The binder covers a face of the ribosomal silencing factor RsfS where several strands, the loops beside them and a helical stretch meet. Aromatic and aliphatic side chains make up much of this surface, with arginines and aspartates around them. The binder, a helical miniprotein of 93 residues, lays its first helix across the face and adds contacts from its second and third.

Target sequence: MESLEIAKIAAQTAHEVKADDVLILDVRDMTTVCDYFVIASAPTRIQTKDIARKMEQALEIEGVAKSRIQGRDEASWILLDYGMVVLHVFLTQEREFYDLEGRWSDAEIIFDSNTLSV

Starting binder sequence: SKKKKRIIKTLKQLITVAIIVLVRAQGPLPPGDTSGDAAAIASLKKYIKEAEDILQQAKDAKIDLPEDIKMLEDDLPKMKELLKEHQEHLAAN

Folding the sequences together gives this model.
């Protein structure tokens, strides 16, 4: 499965389960570490865990290999590494502190849940 | 200045990259299976050098971002320890 498809499934899943401010950033021209960041947030640690779990389940159904995971227990910043796609599920205040979209502001935004039309 | 803005941008981006590199390099190193060591070693060496270079540039340019600098400085010893672990694992197998 292509990396953009993985990113889109993850972002759509996060949006469907009511994650806040879901973004896909195209970082291919800025770093060699991966192709895309998917960024989402929620106001509680329970919600961040649920979003991450739902993203994992959706990708597993599509046959995508399991990620490497950091931060699941604390649930303040859950990082899921799918190789060329890295998913970031933040507690809202941690997202504001780390400011990934500001740090990567030259990246093209492929998906933004705030600009989706019905 | 443009030089300071570039240093600040690179510093902030490397904080994100360092966490990804750490996540990828962590985990058990199975005896007799060195298939991941070369890639991890190459990646860790690259990002350690980039982090050290940007921290020196930030110091030389007197960049006043103490929390960002501390985040990257705290990750450097973790990356160096993982590099050593992969190098020892590769050499032992």
């Amino acid at each position: 499965m292509e990396s953009l498809e993985i990113a889109k499934i993850a972002a759509q899943t996060a949006h469907e389960v009511k994650a806040d401010d879901v973004l896909i950033l195209d970082v291919r021209d800025m770093t060699t570490v991966c192709d895309y960041f998917v960024i989402a947030s929620a106001p509680t640690r329970i919600q961040t865990k649920d979003i991450a779990r739902k993203m994992e389940q959706a990708l597993e159904i599509e046959g995508v290999a399991k990620s490497r995971i950091q931060g699941r227990d604390e649930a303040s910043w859950i990082l899921l590494d799918y190789g060329m796609v890295v998913l970031h599920v933040f507690l809202t205040q941690e997202r504001e502190f780390y400011d990934l979209e500001g740090r990567w502001s030259d990246a093209e935004i492929i998906f933004d849940s705030n600009t989706l039309s019905v | 200045s443009k030089k300071k803005k570039r240093i600040i941008k690179t510093l902030k981006q490397l904080i994100t990259v360092a966490i990804i590199v750490l996540v990828r390099a962590q985990g058990p190193l199975p005896p007799g299976d060195t298939s991941g060591d070369a890639a991890a070693i190459a990646s860790l060496k690259k990002y350690i050098k980039e982090a050290e270079d940007i921290l020196q540039q930030a110091k030389d340019a007197k960049i006043d971002l103490p929390e960002d600098i501390k985040m990257l400085e705290d990750d450097l010893p973790k990356m160096k320890e993982l590099l050593k672990e992969h190098q020892e694992h590769l050499a032992a197998n």

Every structure and every effect on binding described here is computed, not measured. Edits are always to the binder, and each variant is built on and compared with the reference, the best design so far, beginning with the starting sequence.

Glu67, on the binder's third helix, only grazes the target's Phe97. Is the Glu67→Phe variant predicted to bind better than the reference, worse, or the same?

Prediction: About the same, so the reference stays. Phenylalanine finds no lasting contact, and the binder's Thr16 loses its hydrogen bond to the target's Trp104. A nearby aromatic ring evidently does not guarantee packing.

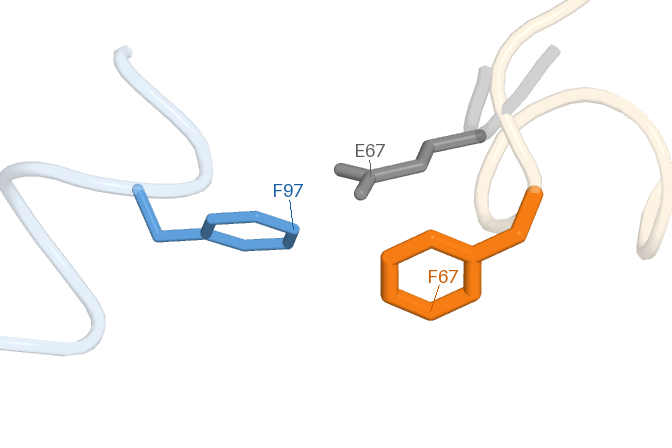
Glu67→Phe beside the target's Phe97, with the old side chain in gray, the new one in orange and target residues in blue. Only one of the repeated predictions is pictured each time, with dashes for its possible hydrogen bonds; the text follows the consensus of the predictions, so the two can differ.

Val17, on the first helix, rests against the target's Val33 and Trp104, while Lys46, on the second, hydrogen-bonds to the target's Thr32. How would you rate Val17→Gln + Lys46→Asn?

Prediction: Very harmful, most likely. The variant has no reliable bound position. A polar amide probably suits valine's greasy site poorly, though the shorter side chain at 46 may share the blame.

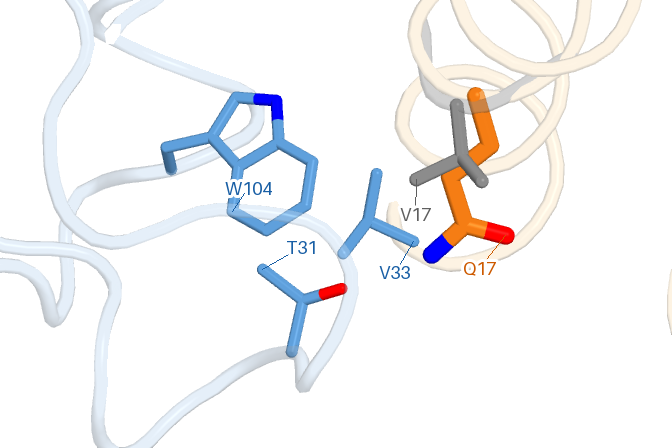
Val17→Gln near the target's Thr31, Val33 and Trp104.

On the first helix, Lys9 forms a salt bridge with the target's Asp106. Gln13 lies against the target's Trp104 and hydrogen-bonds to the backbone of its Arg103. After Lys9→Arg + Gln13→Glu, how well is the binder expected to bind?

Prediction: Probably far less well, with no convincing complex. Arginine keeps the positive charge, whereas glutamate cannot donate a hydrogen bond to a backbone carbonyl. That is a plausible cause, but the two effects cannot be separated.

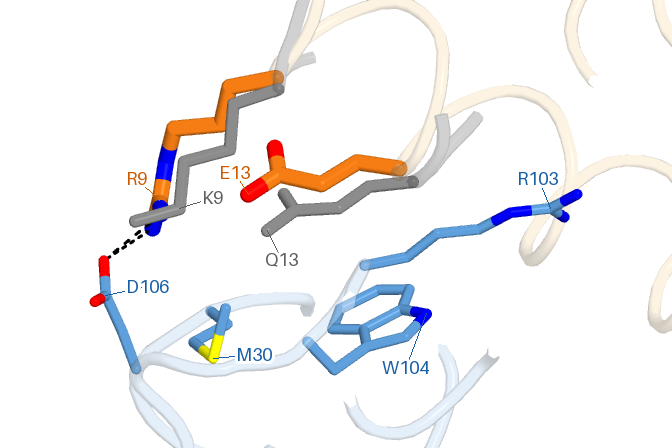
Lys9→Arg + Gln13→Glu with the target's Met30, Arg103, Trp104 and Asp106.

Arg24, late in the first helix, forms a salt bridge with the target's Asp81, touches its Val33, and makes backbone hydrogen bonds involving its Val33, Gly83 and Arg68. Lys9 pairs with the target's Asp106. Would you order Lys9→Gly + Arg24→Tyr, expecting better binding, or expect worse?

Prediction: Much worse; the binder cannot be placed with confidence. Both salt-bridging charges are gone, and glycine tends to loosen a helix, so several causes are possible.

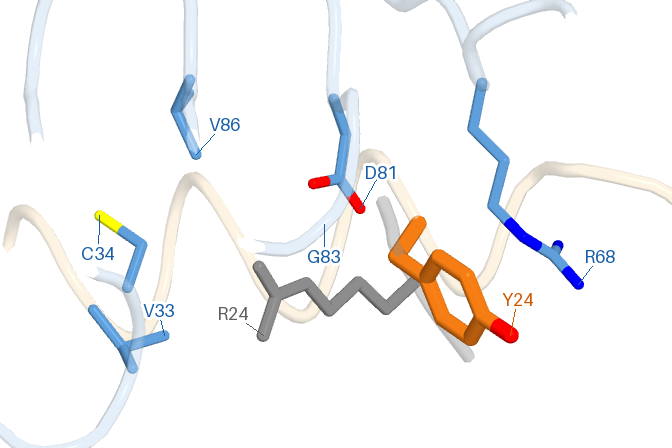
Arg24→Tyr, laid onto the earlier design's pose, near the target's Val33, Arg68, Asp81 and Gly83.

Lys12 lies along the target's Arg103, close to its like charge, and shares a backbone hydrogen bond with it. Two turns along the helix, Ile20 sits against the target's Val33, Phe37 and Val86. Is Lys12→Tyr + Ile20→Ser predicted to be better, worse, or the same?

Prediction: Far worse, with no dependable binding geometry. Small, polar serine would leave a hydrophobic patch unfilled, which seems the likelier cause, although tyrosine may contribute.

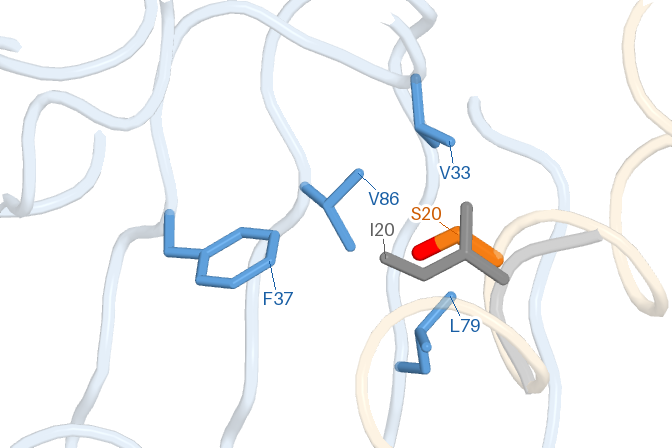
Ile20→Ser facing the target's Val33, Phe37, Leu79 and Val86.

Gln13 touches the target's Trp104 and bonds to its Arg103 backbone, while Glu67 brushes its Phe97. How would you rate Gln13→Ile + Glu67→Tyr?

Prediction: Beneficial, most likely, and this variant becomes the reference. Ile13 gives up the hydrogen bond but nestles against the target's Met30 as well as Trp104, and Tyr67 settles against Phe97. Extra hydrophobic contact probably outweighs the lost bond, though neither edit can be credited alone.

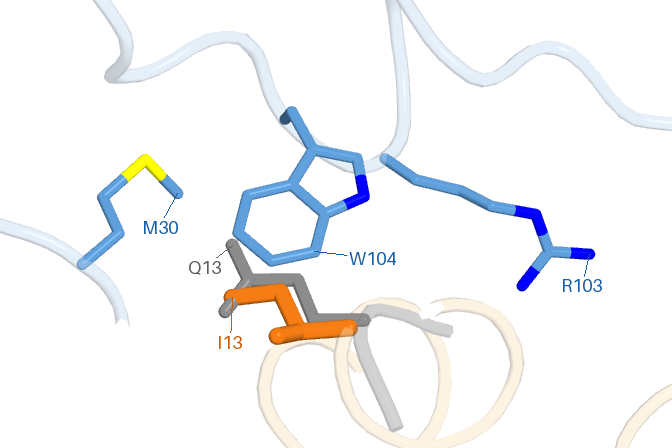
Gln13→Ile among the target's Met30, Arg103 and Trp104.

Val23, on the first helix, contacts the target's Gln70 and Leu79, and Lys12 still leans on and bonds with its Arg103. After Lys12→Leu + Val23→Phe, how well should the binder bind?

Prediction: Probably less well. Leu12 still touches Arg103 but loses the hydrogen bond. Phe23 reaches further, adding the target's Arg68, Ile69 and Asp81, and the binder's Arg24 and Tyr47 gain hydrogen bonds. These gains do not explain the decline; the lost bond or a crowded fit might.

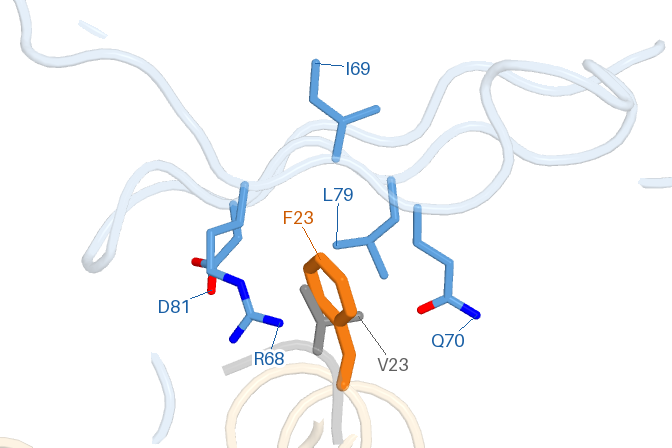
Val23→Phe with the target's Arg68, Ile69, Gln70, Leu79 and Asp81.

Val17 sits against the target's Val33 and Trp104. If you were deciding whether to order Val17→Trp, would you expect better or worse binding?

Prediction: Much worse, and no credible complex forms. This single edit shows that hydrophobicity is not enough here. The large indole ring probably cannot fit in the space valine occupies and holds the helix off the surface.

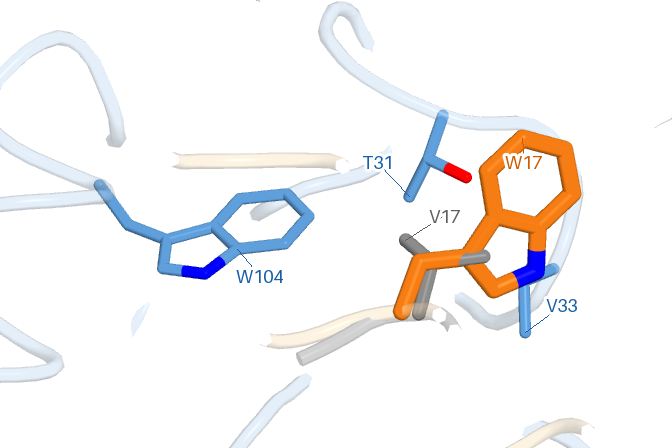
Val17→Trp near the target's Thr31, Val33 and Trp104.

Leu22 lies on the first helix and makes no persistent contact with the target. Is Leu22→Val predicted to be better than the reference, worse, or the same?

Prediction: Better, and it is carried forward. Valine does not engage the target either. Elsewhere, the binder's Arg24 regains a backbone hydrogen bond with the target's Arg68, while Lys46 loses its bond to the target's Thr32. The benefit seems indirect, perhaps a small shift in how the helix sits.

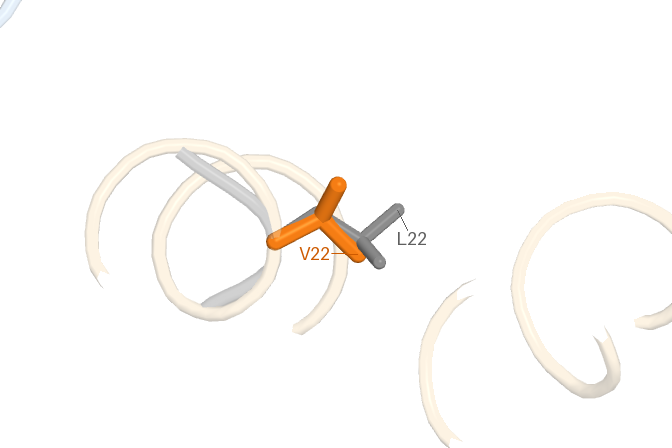
Leu22→Val, with no target residue close enough to be drawn.

Ile15 just skims the target's Arg103. Its neighbour Thr16 presses against the target's Phe37 and Trp104 and hydrogen-bonds to the latter. How would you rate Ile15→Thr + Thr16→Pro?

Prediction: Strongly harmful, most likely. Thr15 remains marginal. Pro16 touches the target's Leu100 and Trp104 but loses Phe37 and the hydrogen bond. Proline also lacks the backbone NH a helix needs, making it the stronger suspect.

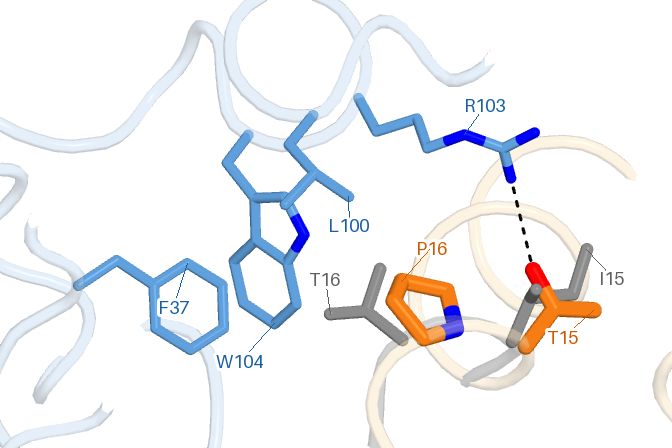
Ile15→Thr + Thr16→Pro with the target's Phe37, Leu100, Arg103 and Trp104.

Val17 meets the target's Val33 and Trp104, and Arg24 holds its salt bridge to the target's Asp81 along with its backbone hydrogen bonds. After Val17→Ala + Arg24→Leu, how well is the binder expected to bind?

Prediction: Probably far less well; its position on the target becomes uncertain. Alanine may underfill the hydrophobic site, and leucine offers neither charge nor side-chain hydrogen bonds. Either loss could be responsible.

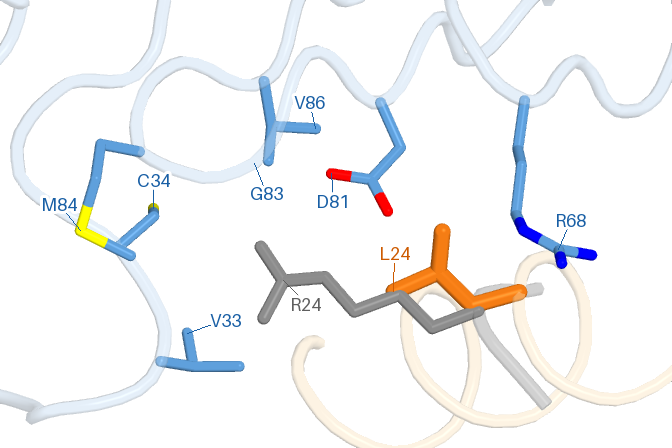
Arg24→Leu, laid onto the earlier design's pose, near the target's Val33, Asp81, Gly83 and Met84.

Arg24 links the target's Asp81, Val33, Gly83 and Arg68. Before ordering Arg24→His, would you expect it to bind better or worse than the reference?

Prediction: Much worse. Histidine keeps only a hydrogen bond to Asp81. Shorter and mostly uncharged, it apparently cannot replace a guanidinium group that pairs with the acid and reaches two backbone sites at once. With no other edit present, the loss belongs to this position.

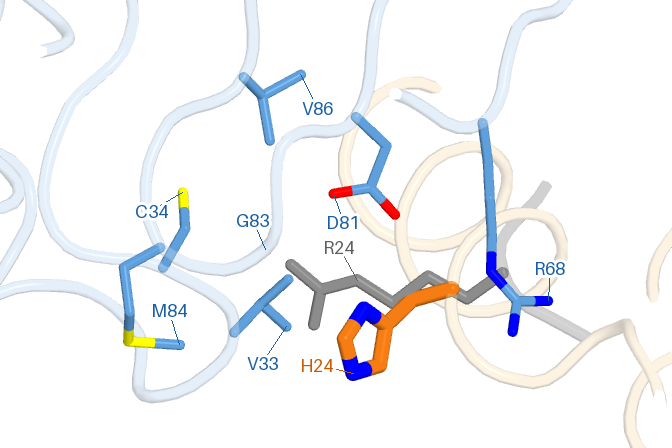
Arg24→His near the target's Val33, Arg68, Asp81 and Gly83.

Ile13 contacts the target's Met30 and Trp104, and Asp68, on the binder's third helix, forms a salt bridge with the target's Arg103. Is Ile13→Val + Asp68→Glu predicted to be better, worse, or the same?

Prediction: Far worse, although each edit differs by just one carbon. Val13 keeps Trp104 but no longer reaches Met30, and Glu68 retains the salt bridge. Lost packing may matter, as may glutamate's extra length, but the contacts hardly explain so large a drop.

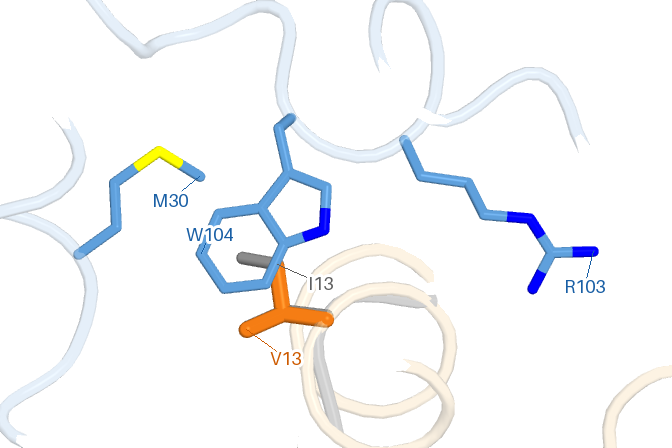
Ile13→Val with the target's Met30, Arg103 and Trp104.

Ile19, on the first helix, rests on the target's Trp77, while Arg24 ties its Asp81 to the nearby backbone. How would you rate Ile19→Ala + Arg24→Gln?

Prediction: Very harmful, most likely. Ala19 scarcely reaches Trp77. Gln24 hydrogen-bonds to Asp81 and keeps the backbone bond with the target's Arg68, but the salt bridge and the bonds to Val33 and Gly83 disappear. A new contact from the binder's Tyr47 to the target's Val33 apparently cannot make up for two weakened sites.

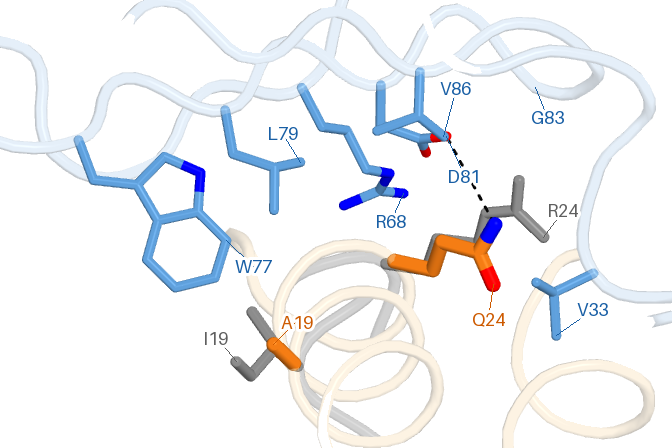
Ile19→Ala + Arg24→Gln with the target's Val33, Arg68, Trp77, Asp81 and Gly83.

Gln26, in the loop after the first helix, shares a backbone hydrogen bond with the target's Arg68. The binder's Asp68 pairs with the target's Arg103. After Gln26→Arg + Asp68→Gly, how well should the binder bind?

Prediction: Probably much less well, with no trustworthy docked arrangement. The edits add positive charge near one target arginine and remove the acidic partner of another. Glycine may also destabilize the third helix.

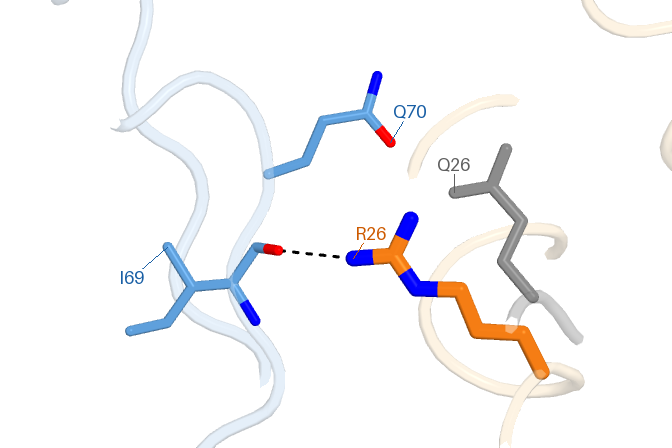
Gln26→Arg near the target's Ile69 and Gln70.

Lys9 forms a salt bridge with the target's Asp106, and Asp68 forms one with its Arg103. Weighing an order for Lys9→Glu + Asp68→Leu, would you expect better or worse binding?

Prediction: Much worse, and the complex is no longer well defined. Glutamate would face a like charge, and leucine cannot pair with arginine. Losing both charge pairs is the probable cause, with their shares unknown.

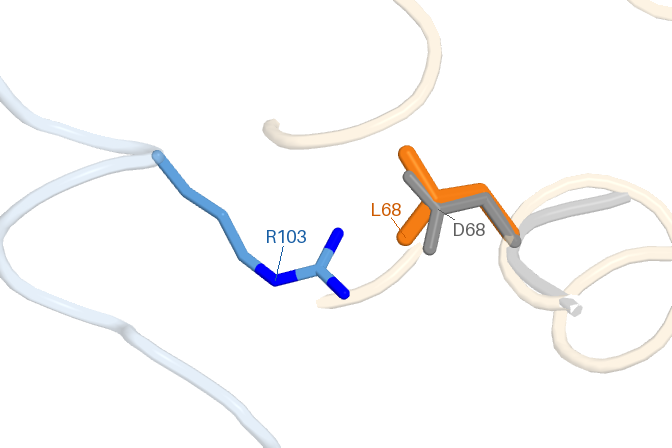
Asp68→Leu, laid onto the earlier design's pose, beside the target's Arg103.

Lys12 touches and bonds with the target's Arg103, and Ile13 lies against its Met30 and Trp104. Is Lys12→Glu + Ile13→Gln predicted to be better, worse, or the same?

Prediction: Worse. Glu12 touches Arg103 without forming a salt bridge and loses the hydrogen bond. Gln13 recovers its original bond to the Arg103 backbone but gives up Met30. The binder's Lys9 abandons the target's Asp106 for Arg103 and Ser105, and Ile19 adds the target's Leu79. The new contacts seem a poor trade for those lost.

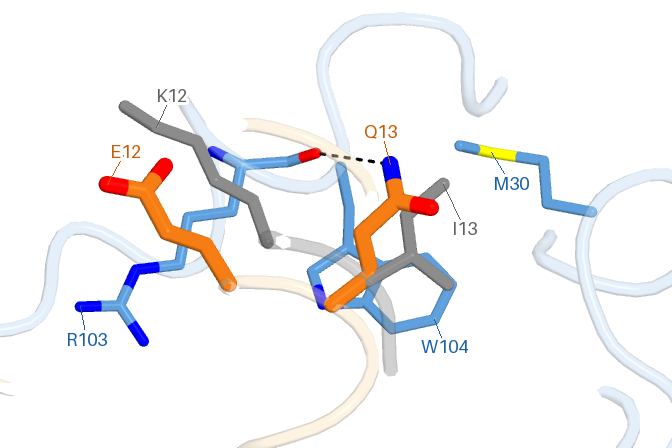
Lys12→Glu + Ile13→Gln with the target's Met30, Arg103 and Trp104.

Ile13 and Thr16 both touch the target's Trp104, the former also meeting its Met30 and the latter its Phe37. How would you rate Ile13→Phe + Thr16→Trp?

Prediction: Severely harmful, most likely, with no confident placement of the binder. Two large rings probably overcrowd a closely fitted surface, and threonine's hydroxyl, a hydrogen-bonding partner for Trp104, is gone.

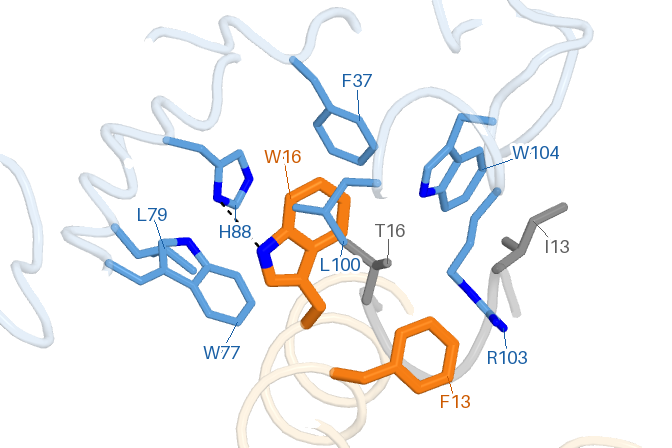
Ile13→Phe + Thr16→Trp near the target's Phe37, Trp77, Leu100 and Trp104.

Pro31, in a binder loop, and Gly36, on the second helix, have no regular contact with the target. After Pro31→Asp + Gly36→Gln, how well is the binder expected to bind?

Prediction: Probably better, and this variant becomes the reference. Gln36 hydrogen-bonds to the target's Arg68, while Asp31 stays out of contact. The new bond is a plausible reason, as is a steadier helix without glycine, though an indirect contribution from Asp31 cannot be excluded.

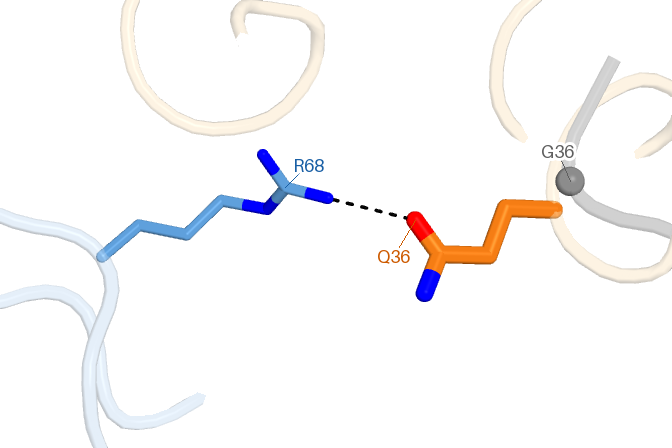
Gly36→Gln beside the target's Arg68.

That variant is the best design overall, carrying Gln13→Ile + Leu22→Val + Pro31→Asp + Gly36→Gln + Glu67→Tyr. It is predicted to bind far better than the starting design, with a confidently modelled interface.

Final binder sequence: SKKKKRIIKTLKILITVAIIVVVRAQGPLPDGDTSQDAAAIASLKKYIKEAEDILQQAKDAKIDLPYDIKMLEDDLPKMKELLKEHQEHLAAN

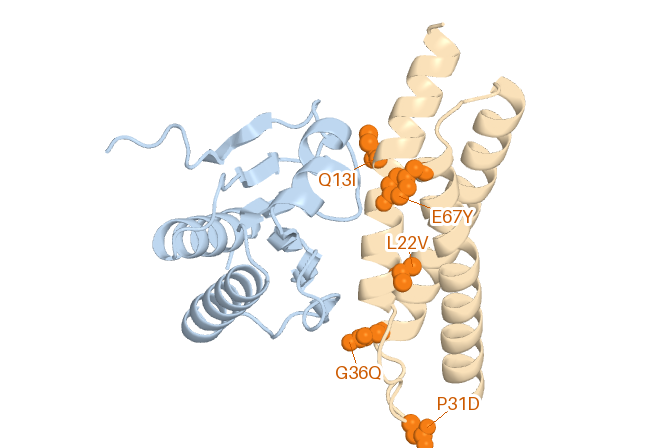
The final complex, with the target in pale blue, the binder in pale orange and side chains that differ from the start as orange spheres.

For this target, the predictions favor a helix with closely fitted, modestly sized side chains. The binder's Ile13, Thr16, Val17 and Ile20 cover the target's Met30, Val33, Phe37, Val86 and Trp104, with threonine adding hydrogen bonds to the target's Tyr98 and Trp104. The binder's Ile19 and Val23 extend the contact to the target's Trp77 and Leu79, while Tyr67 and Met71 meet its Phe97 and Tyr98.

Around this hydrophobic centre, the predictions favor precisely placed polar groups. Clearest is arginine at binder position 24, pairing with the target's Asp81 and bonding to its backbone. The favored design also has Lys9 facing the target's Asp106, Lys12 and Asp68 at its Arg103, and Gln36 at its Arg68.

The clearest things to avoid are tryptophan at binder position 17 and histidine in place of Arg24, each predicted to be very costly alone. Evidence from paired edits also argues against other replacements for Arg24, proline in the first helix, bulky rings or shrunken side chains in the hydrophobic centre, and removing the salt bridges at its edge.